# Shaping a minibinder for YvbK

The target is YvbK, a putative N-acetyltransferase from Alphaproteobacteria. The sequence shown may be one domain of the protein.

Target sequence: MSVIIRRINDEDKEAVFQLLADRWAGPEMLLDGEIVDASSLPGYVAYAGNDLVGLVTLIKRESEWEILTLDSLSRWGGTGTLLLNAVVDEAKASGINRLTVRTSNDNLDAFRFYQRRGFRLERIAQGVIDAEREKKPEIPLRGDYGIEIRDEVLFARSL

Starting 63-residue minibinder: MLEREVREFLAAARHFGGAREANERMVRFLKRVAREYGLSLNSEEYKKVRRRVMAYFPFPFFL

This is the structural model for those sequences.
């Protein structure tokens, strides 16, 4: 029972919506203060039989692509790598020479995942989450591993 | 009433013990209120509630 990776088509839209609804209670994400509907973005799906088990969604900019979401169900180890490889292959074929992804400073699992796959730390928006918390004190202070959530980190991979 | 439930949830958010816990609680809360108030996850009413809640989690949750 292998995992099949392919580009998102119209036939996948319902399954993609359900994955985002199950995982995030909906498809809308916040990026740079704006609402982005991840279920409407290009990207790749991963299937085990008829079950959607992974998803990657992309913001395709003129000179670089940004990974907005990357979802991989824990039972299906290695799916995140397969999805990323498909993105890399398409980006190269399209003349895109740079991939980016953002995460928070506490997300050490993402740090490990992306750095092992050719991404490098490129930029830190230091204190951007601290500034949001000044306006909304209810924003959680502590994140993964007990690390205070303070910064946005951008990783980049040259292709 | 839905507005009160949202306010009470957000008031508790600062005491969540981590980003993963916060995300899990947020998802559980939103799904519960959608079910209890008969809101389709595609409805504009639900989207407004979700957007308001998400504004208190302004960090990337995606892997």
């Amino acid at each position: 029972m292998s995992v099949i990776i392919r580009r998102i088509n119209d036939e996948d839209k319902e399954a993609v919506f359900q994955l985002l609804a199950d995982r995030w209670a909906g498809p809308e994400m916040l990026l740079d203060g704006e609402i982005v509907d991840a279920s409407s973005l290009p990207g790749y799906v991963a299937y085990a039989g008829n079950d959607l088990v992974g998803l990657v969604t992309l913001i395709k900019r003129e000179s670089e692509w940004e990974i907005l979401t990357l979802d991989s169900l824990s039972r299906w180890g290695g799916t995140g790598t397969l999805l990323l490889n498909a993105v890399v292959d398409e980006a190269k074929a399209s003349g895109i020479n740079r991939l980016t992804v953002r995460t928070s400073n506490d997300n050490l699992d993402a740090f490990r995942f992306y750095q092992r796959r050719g991404f490098r730390l490129e930029r830190i928006a230091q204190g951007v989450i601290d500034a949001e918390r000044e306006k909304k004190p209810e924003i959680p202070l502590r994140g993964d591993y007990g690390i205070e959530i303070r910064d946005e980190v951008l990783f980049a991979r040259s292709l | 009433m839905l507005e009160r439930e949202v306010r009470e949830f957000l008031a508790a958010a600062r005491h969540f013990g981590g980003a993963r816990e916060a995300n899990e609680r947020m998802v559980r809360f939103l799904k519960r209120v959608a079910r209890e108030y008969g809101l389709s996850l595609n409805s504009e009413e639900y989207k407004k509630v979700r957007r308001r809640v998400m504004a208190y989690f302004p960090f990337p949750f995606f892997l």

The site on the target includes a helix and loop spanning Phe17 to Leu30, strand residues such as Leu70 and Arg102, and a stretch from Ile129 to Glu152. Structures and effects on binding are all computed rather than measured, reflecting a prediction model's assessment of the interface.

Each variant is built on, and compared with, the best design so far, called the parent. Swapped residues always belong to the binder, and the partners they contact belong to the target.

## Helix 3, the tail and their surroundings

Q: Binder Arg50 hydrogen-bonds to the backbone of target Trp24, Ala25, Gly26 and Glu28, Phe62 rests on Met29, and Met26 grazes Trp24. What follows from Met26 to Leu, Arg50 to Asn and Phe62 to Asn?

A: Predicted binding is much weaker. Asn62 finds hydrogen bonds to target Arg102 and Asn107, but Asn50 bonds only to Ala25, probably being too short to span the loop.

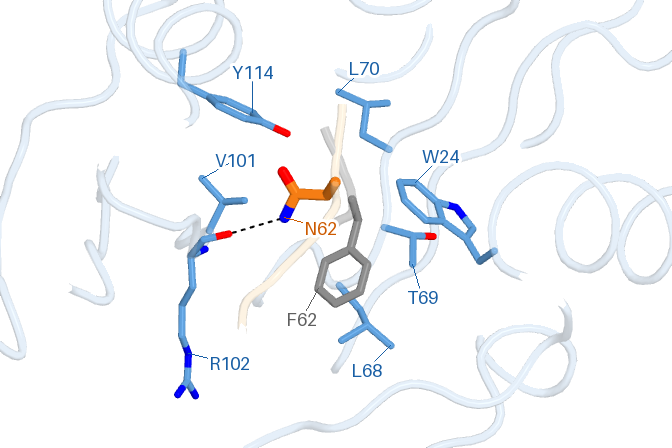
Phe62 to Asn near target Trp24, Leu70 and Arg102, with the old side chain gray, the new one orange and target residues blue. The close-ups each come from a single predicted structure, whose polar contacts are dashed; a bond that most other predictions lack is treated as absent in the text.

Q: Binder Gly17 skims target Arg142 and Gly143, Val27 covers Arg23 through Ala25, and Tyr56 lies against Lys136, Glu138 and Ile139. How do Gly17 to Arg, Val27 to Tyr and Tyr56 to Phe fare?

A: The modelled interface deteriorates sharply. Arg17 finds no stable partner, Tyr27 loses target Arg23, and Phe56 keeps only Glu138. Thinner packing on both sides of the site may be responsible.

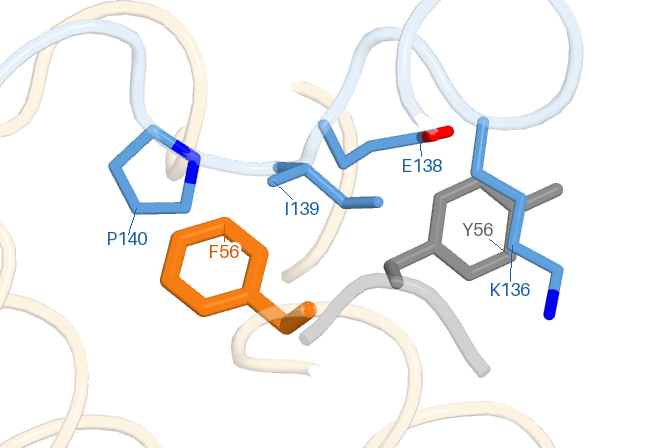
Tyr56 to Phe beside target Lys136, Glu138 and Ile139.

Q: Binder Ala13 brushes target Glu138 and Pro140, Lys47 grazes Glu28, and Arg50 bonds to the Ala25 loop. What about Ala13 to Val, Lys47 to Phe and Arg50 to Phe?

A: This is a far poorer predicted binder. Val13 sits more snugly and Phe50 lies against the loop, but a phenyl ring donates no hydrogen bonds, which likely outweighs the added packing.

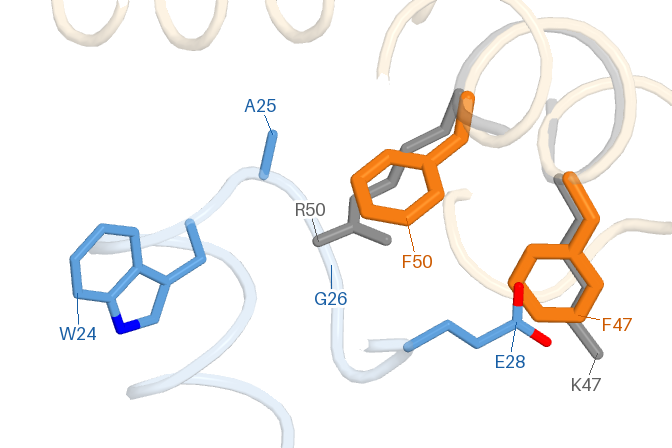
Arg50 to Phe and Lys47 to Phe by target Ala25, Gly26 and Glu28.

Q: Binder Arg50 holds the target's Ala25 loop, Tyr56 meets its Glu138 loop, and Leu63 touches Leu70. What comes of Arg50 to Leu, Tyr56 to His and Leu63 to Ile?

A: The swaps are expected to reduce affinity greatly. His56 hydrogen-bonds to target Glu138 and Ile63 adds Phe113 and Tyr114. These gains apparently cannot offset the lost hydrogen bonds at position 50 and looser packing by binder Phe59 and Pro60.

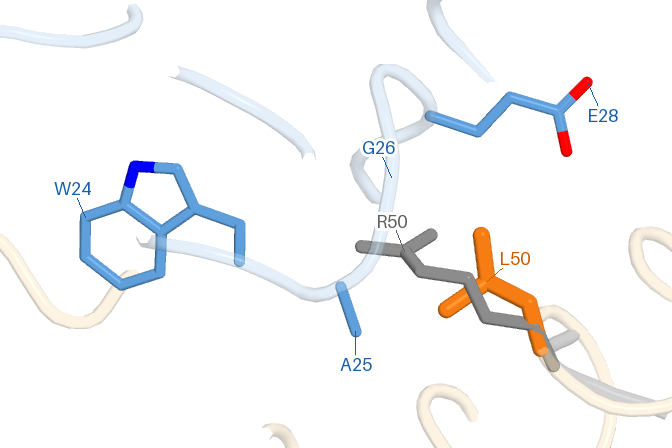
Arg50 to Leu against target Trp24, Ala25 and Gly26.

Q: Binder Ala13 skims target Glu138 and Pro140, Tyr46 bonds to the Ala25 backbone, and Phe62 contacts Met29. What do Ala13 to Ser, Tyr46 to Asn and Phe62 to Asp do?

A: Predicted binding is far weaker, and the binder cannot be placed reliably. Replacing aromatic rings with short polar groups may cost reach and packing, but there are no contacts to confirm this.

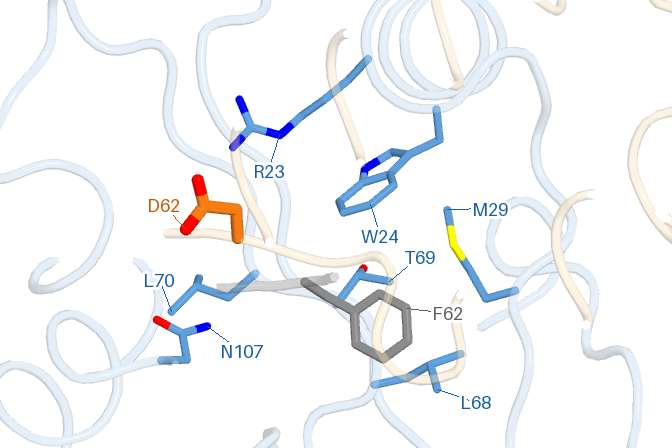
Phe62 to Asp among target Trp24, Met29 and Leu70.

Q: Binder Ala19 lightly touches the target around Asp144, Arg50 bonds to the Ala25 loop, and Phe61 grazes Trp24. How do Ala19 to Ile, Arg50 to Lys and Phe61 to His compare?

A: The modelled interface improves, and this variant becomes the parent. Ile19 rests on target Asp144 and bonds to it through its own backbone, while Lys50 retains hydrogen bonds to the Trp24, Gly26 and Glu28 backbone.

His61 settles against target Thr69, Leu70 and Val101, hydrogen-bonding to Tyr114 and the Leu68 backbone. A ring that both packs and bonds plausibly suits this partly polar surface, though no swap can be credited alone.

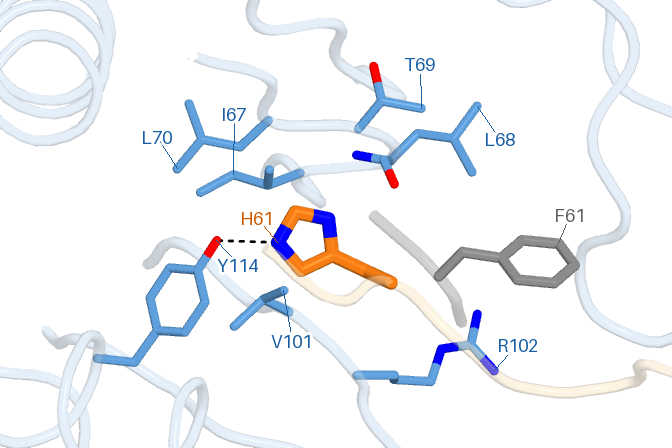
Phe61 to His near target Leu68, Leu70 and Tyr114, with the old binder laid onto the new pose.

## The target's loops and their binder partners

Q: Binder Arg14 bonds to the backbone of target Pro137 and Glu138, while Ala11 and Phe16 only brush Glu138 and Arg142, respectively. What happens with Ala11 to Ile, Arg14 to Glu and Phe16 to Met?

A: The swaps are predicted to diminish binding. Ile11 and Met16 stay peripheral, and Glu14 loses the hydrogen bonds, perhaps because target Glu138 repels its negative charge.

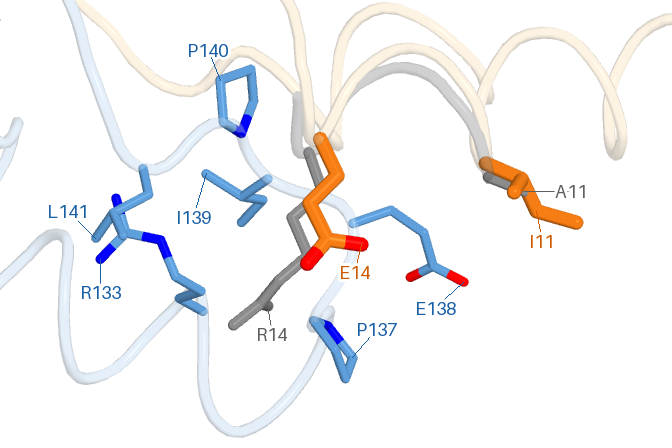
Arg14 to Glu and Ala11 to Ile beside target Pro137, Glu138 and Pro140.

Q: Binder Asn23 leans on target Trp24, Lys50 bonds to the Ala25 loop, and Leu63 contacts Arg23, Leu70 and Phe113. What results from Asn23 to Gln, Lys50 to His and Leu63 to Glu?

A: Predicted binding is weaker. Gln23 bonds to the backbone of target Arg23, and Glu63 forms a salt bridge with that residue. The likely costs are the tail's lost hydrophobic packing and His50 hydrogen-bonding only to Trp24.

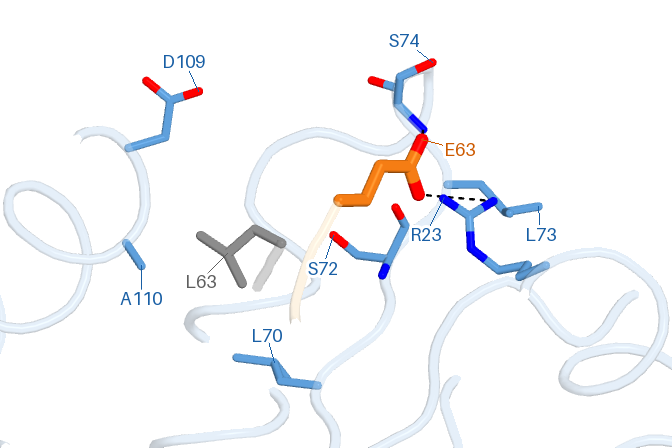
Leu63 to Glu near target Arg23 and Leu70.

Q: Binder Ala13 grazes target Glu138 and Pro140, Phe57 rests on Pro140, and Pro60 lies along Arg102 through Ser104 and Glu152. What about Ala13 to Val, Phe57 to Leu and Pro60 to Glu?

A: The modelled interface deteriorates markedly. Val13 packs more closely, but Leu57 has no lasting contact and Glu60 merely skims target Trp24. Proline's rigid ring may be needed to shape the tail.

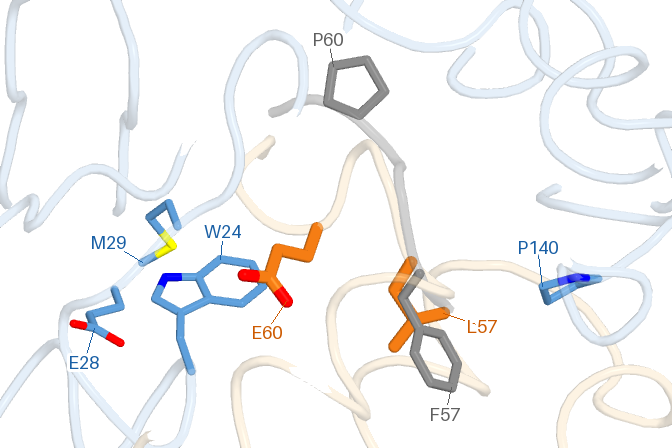
Pro60 to Glu and Phe57 to Leu with target Trp24 and Pro140, the old binder laid onto the new pose.

Q: Binder Gly18 skims target Arg142 through Asp144, Lys50 bonds to the Ala25 loop, and Ala55 brushes Leu30, Lys136 and Ile139. How do Gly18 to Ile, Lys50 to Gln and Ala55 to Tyr fare?

A: The variant is a much poorer predicted binder, with no trustworthy placement. Crowding from the bulkier residues and loss of lysine's charge are both possible causes.

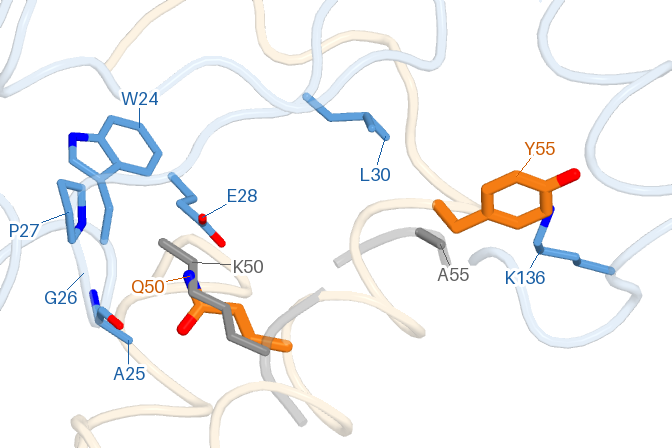
Lys50 to Gln and Ala55 to Tyr near target Gly26, Glu28 and Lys136, with the variant laid onto the parent's pose.

Q: Binder Gly18 and Ala22 lightly touch target Asp144 and Pro140, respectively, and Phe62 now rests on Trp24. What follows from Gly18 to Pro, Ala22 to Phe and Phe62 to Met?

A: These swaps are expected to reduce affinity. Each new side chain packs against the same partner, yet binder Arg20 loses a salt bridge to target Asp144, Phe57 leaves Pro140, and Phe59 leaves Ile139. The added bulk may displace existing contacts.

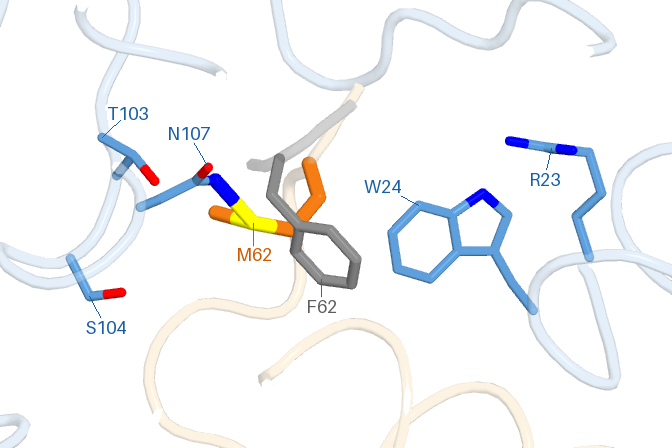
Phe62 to Met beside target Trp24, Thr103 and Asn107.

## Helix 2, the acidic patch and neighboring contacts

Q: Binder Ile19 contacts target Asp144, Asn23 leans on Trp24, and Leu63 meets Arg23, Leu70 and Phe113. What do Ile19 to Arg, Asn23 to His and Leu63 to Ala do?

A: Together they are predicted to boost binding, and all pass into the new parent. Arg19 forms salt bridges with target Asp106 and Asp144, while His23 keeps Trp24 and bonds to the Arg23 backbone. Ala63 makes little contact, so these polar gains plausibly outweigh the lost terminal packing.

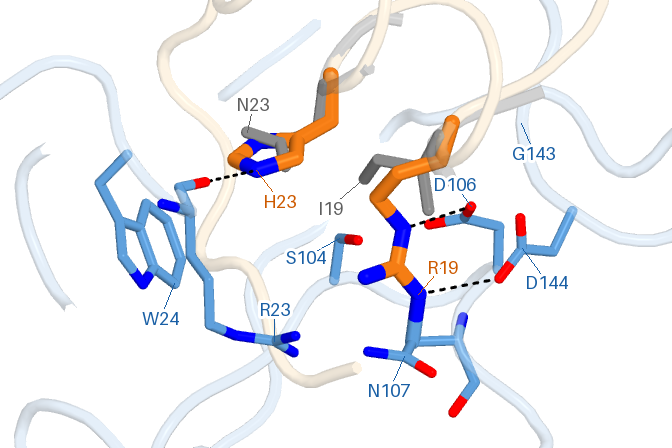
Ile19 to Arg and Asn23 to His with target Arg23, Trp24, Asp106 and Asp144.

Q: Binder Arg19 pairs with target Asp106 and Asp144, Tyr46 bonds to the Ala25 backbone, and Lys47 lies on Glu28. What comes of Arg19 to Tyr, Tyr46 to Lys and Lys47 to His?

A: Predicted binding is much weaker, and no dependable pose emerges. Removing the arginine's charge and Tyr46's ring together may loosen separate parts of the interface.

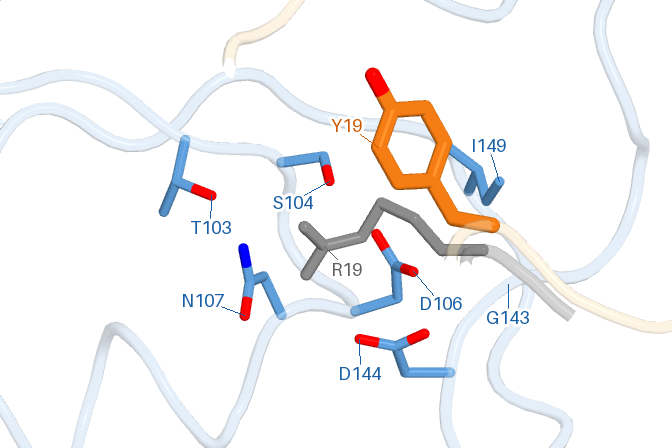
Arg19 to Tyr near target Asp106, Asn107 and Asp144.

Q: Binder Ala11 grazes target Glu138, Lys50 bonds to the Ala25 loop, and Pro58 rests on Ile139. What happens with Ala11 to Leu, Lys50 to Leu and Pro58 to Ala?

A: The swaps are predicted to diminish binding greatly, leaving the binder's position uncertain. Leucine's side chain cannot hydrogen-bond to the loop, and alanine may slacken the tail, though neither effect is isolated.

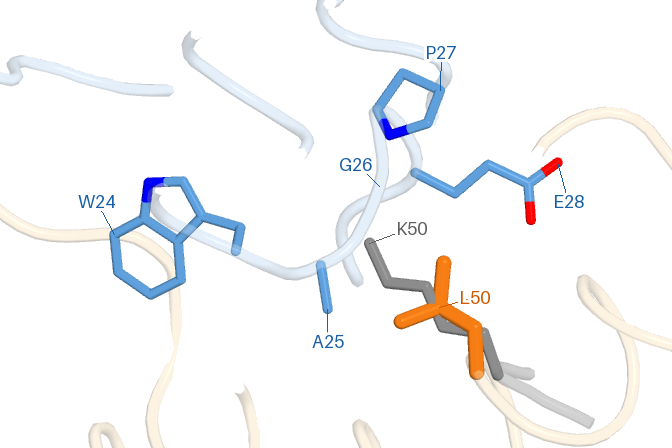
Lys50 to Leu beside target Trp24, Gly26 and Glu28.

Q: Binder Arg19 bridges target Asp106 and Asp144, His23 contacts Arg23 and Trp24, and Phe59 nestles among Ile129, Ile139, Pro140 and Ile149. How do Arg19 to Gln, His23 to Glu and Phe59 to Val compare?

A: The modelled interface deteriorates severely. Gln19 makes only glancing contacts, Glu23 loses the bond to target Arg23, and Val59 packs only against Ser104. Valine is probably too small to fill the hydrophobic patch.

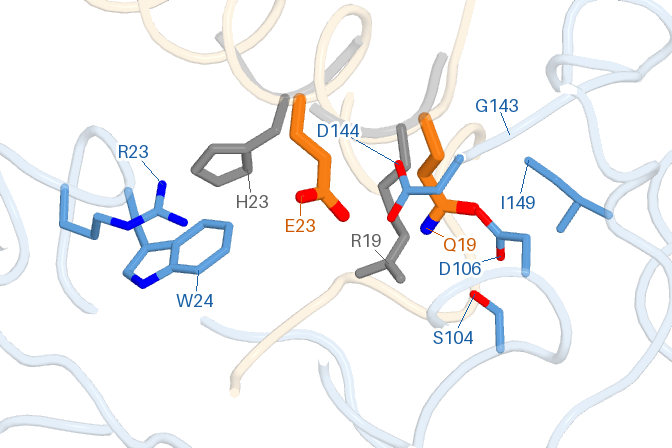
Arg19 to Gln and His23 to Glu with target Arg23, Trp24, Asp106 and Asp144.

Q: Binder Arg19 pairs with the target aspartates, Asn42 rests on Phe17, and Ala63 brushes Arg23. What about Arg19 to Leu, Asn42 to Leu and Ala63 to Val?

A: Predicted binding is essentially unchanged, so the parent stays. Leu19 packs against target Asp106 and Asn107 and bonds through its backbone to Asp144. Leu42 keeps Phe17, and Val63 reaches Ala110, Phe113 and Tyr114. Added packing and backbone bonds may make up for the salt bridges.

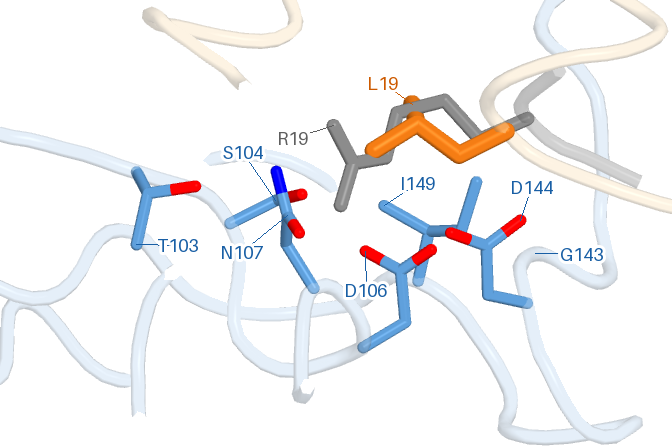
Arg19 to Leu by target Asp106, Asn107 and Asp144.

Q: Binder Arg19 engages target Asp106 and Asp144, binder Leu30 touches Ala25, and Pro58 lies on Ile139. What results from Arg19 to Phe, Leu30 to Ile and Pro58 to Val?

A: This is a far poorer predicted binder. Ile30 keeps target Ala25, but Val58 has no steady partner. Phe19 turns to target Ile139, Pro140 and Ile149, where it may compete with binder Phe59.

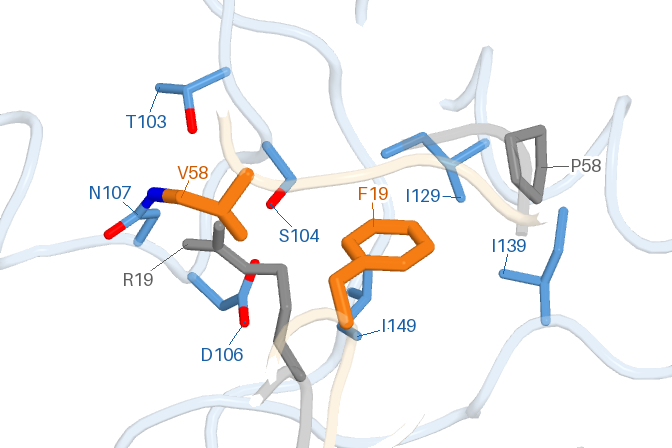
Arg19 to Phe and Pro58 to Val among target Ser104, Ile139 and Ile149.

## The whole interface

The best design, a better predicted binder than the start, carries Ala19 to Arg, Asn23 to His, Arg50 to Lys, Phe61 to His and Leu63 to Ala. Its interface is modelled with confidence.

Final sequence: MLEREVREFLAAARHFGGRREAHERMVRFLKRVAREYGLSLNSEEYKKVKRRVMAYFPFPHFA

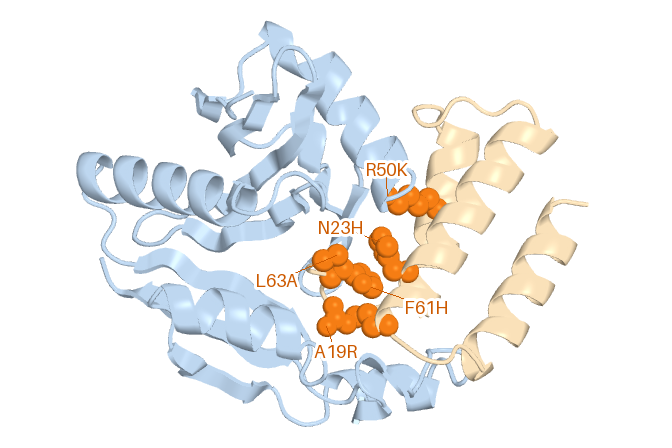
The final complex, with the target pale blue, the binder pale orange and side chains that differ from the start as orange spheres.

Because the swaps come in groups, preferences at single positions are inferences. The predictions most consistently favor a long, positive hydrogen-bond donor, Lys or Arg, at binder position 50, facing the backbone of the target's Ala25 loop. Binder His23, Val27 and Tyr46 support that region.

Along the target's Glu138 loop and nearby strands, they favor keeping binder Arg14 and the aromatic and proline run from Tyr56 to Pro60, followed by His61 and Phe62. Arg at binder position 19 complements target Asp106 and Asp144, although Leu does about as well alongside other swaps. Binder position 63 can be small.

The predictions disfavor shorter or uncharged residues at binder position 50, aromatic rings at 19, replacement of the tail's prolines, and acidic side chains at 14, 23, 60, 62 or 63.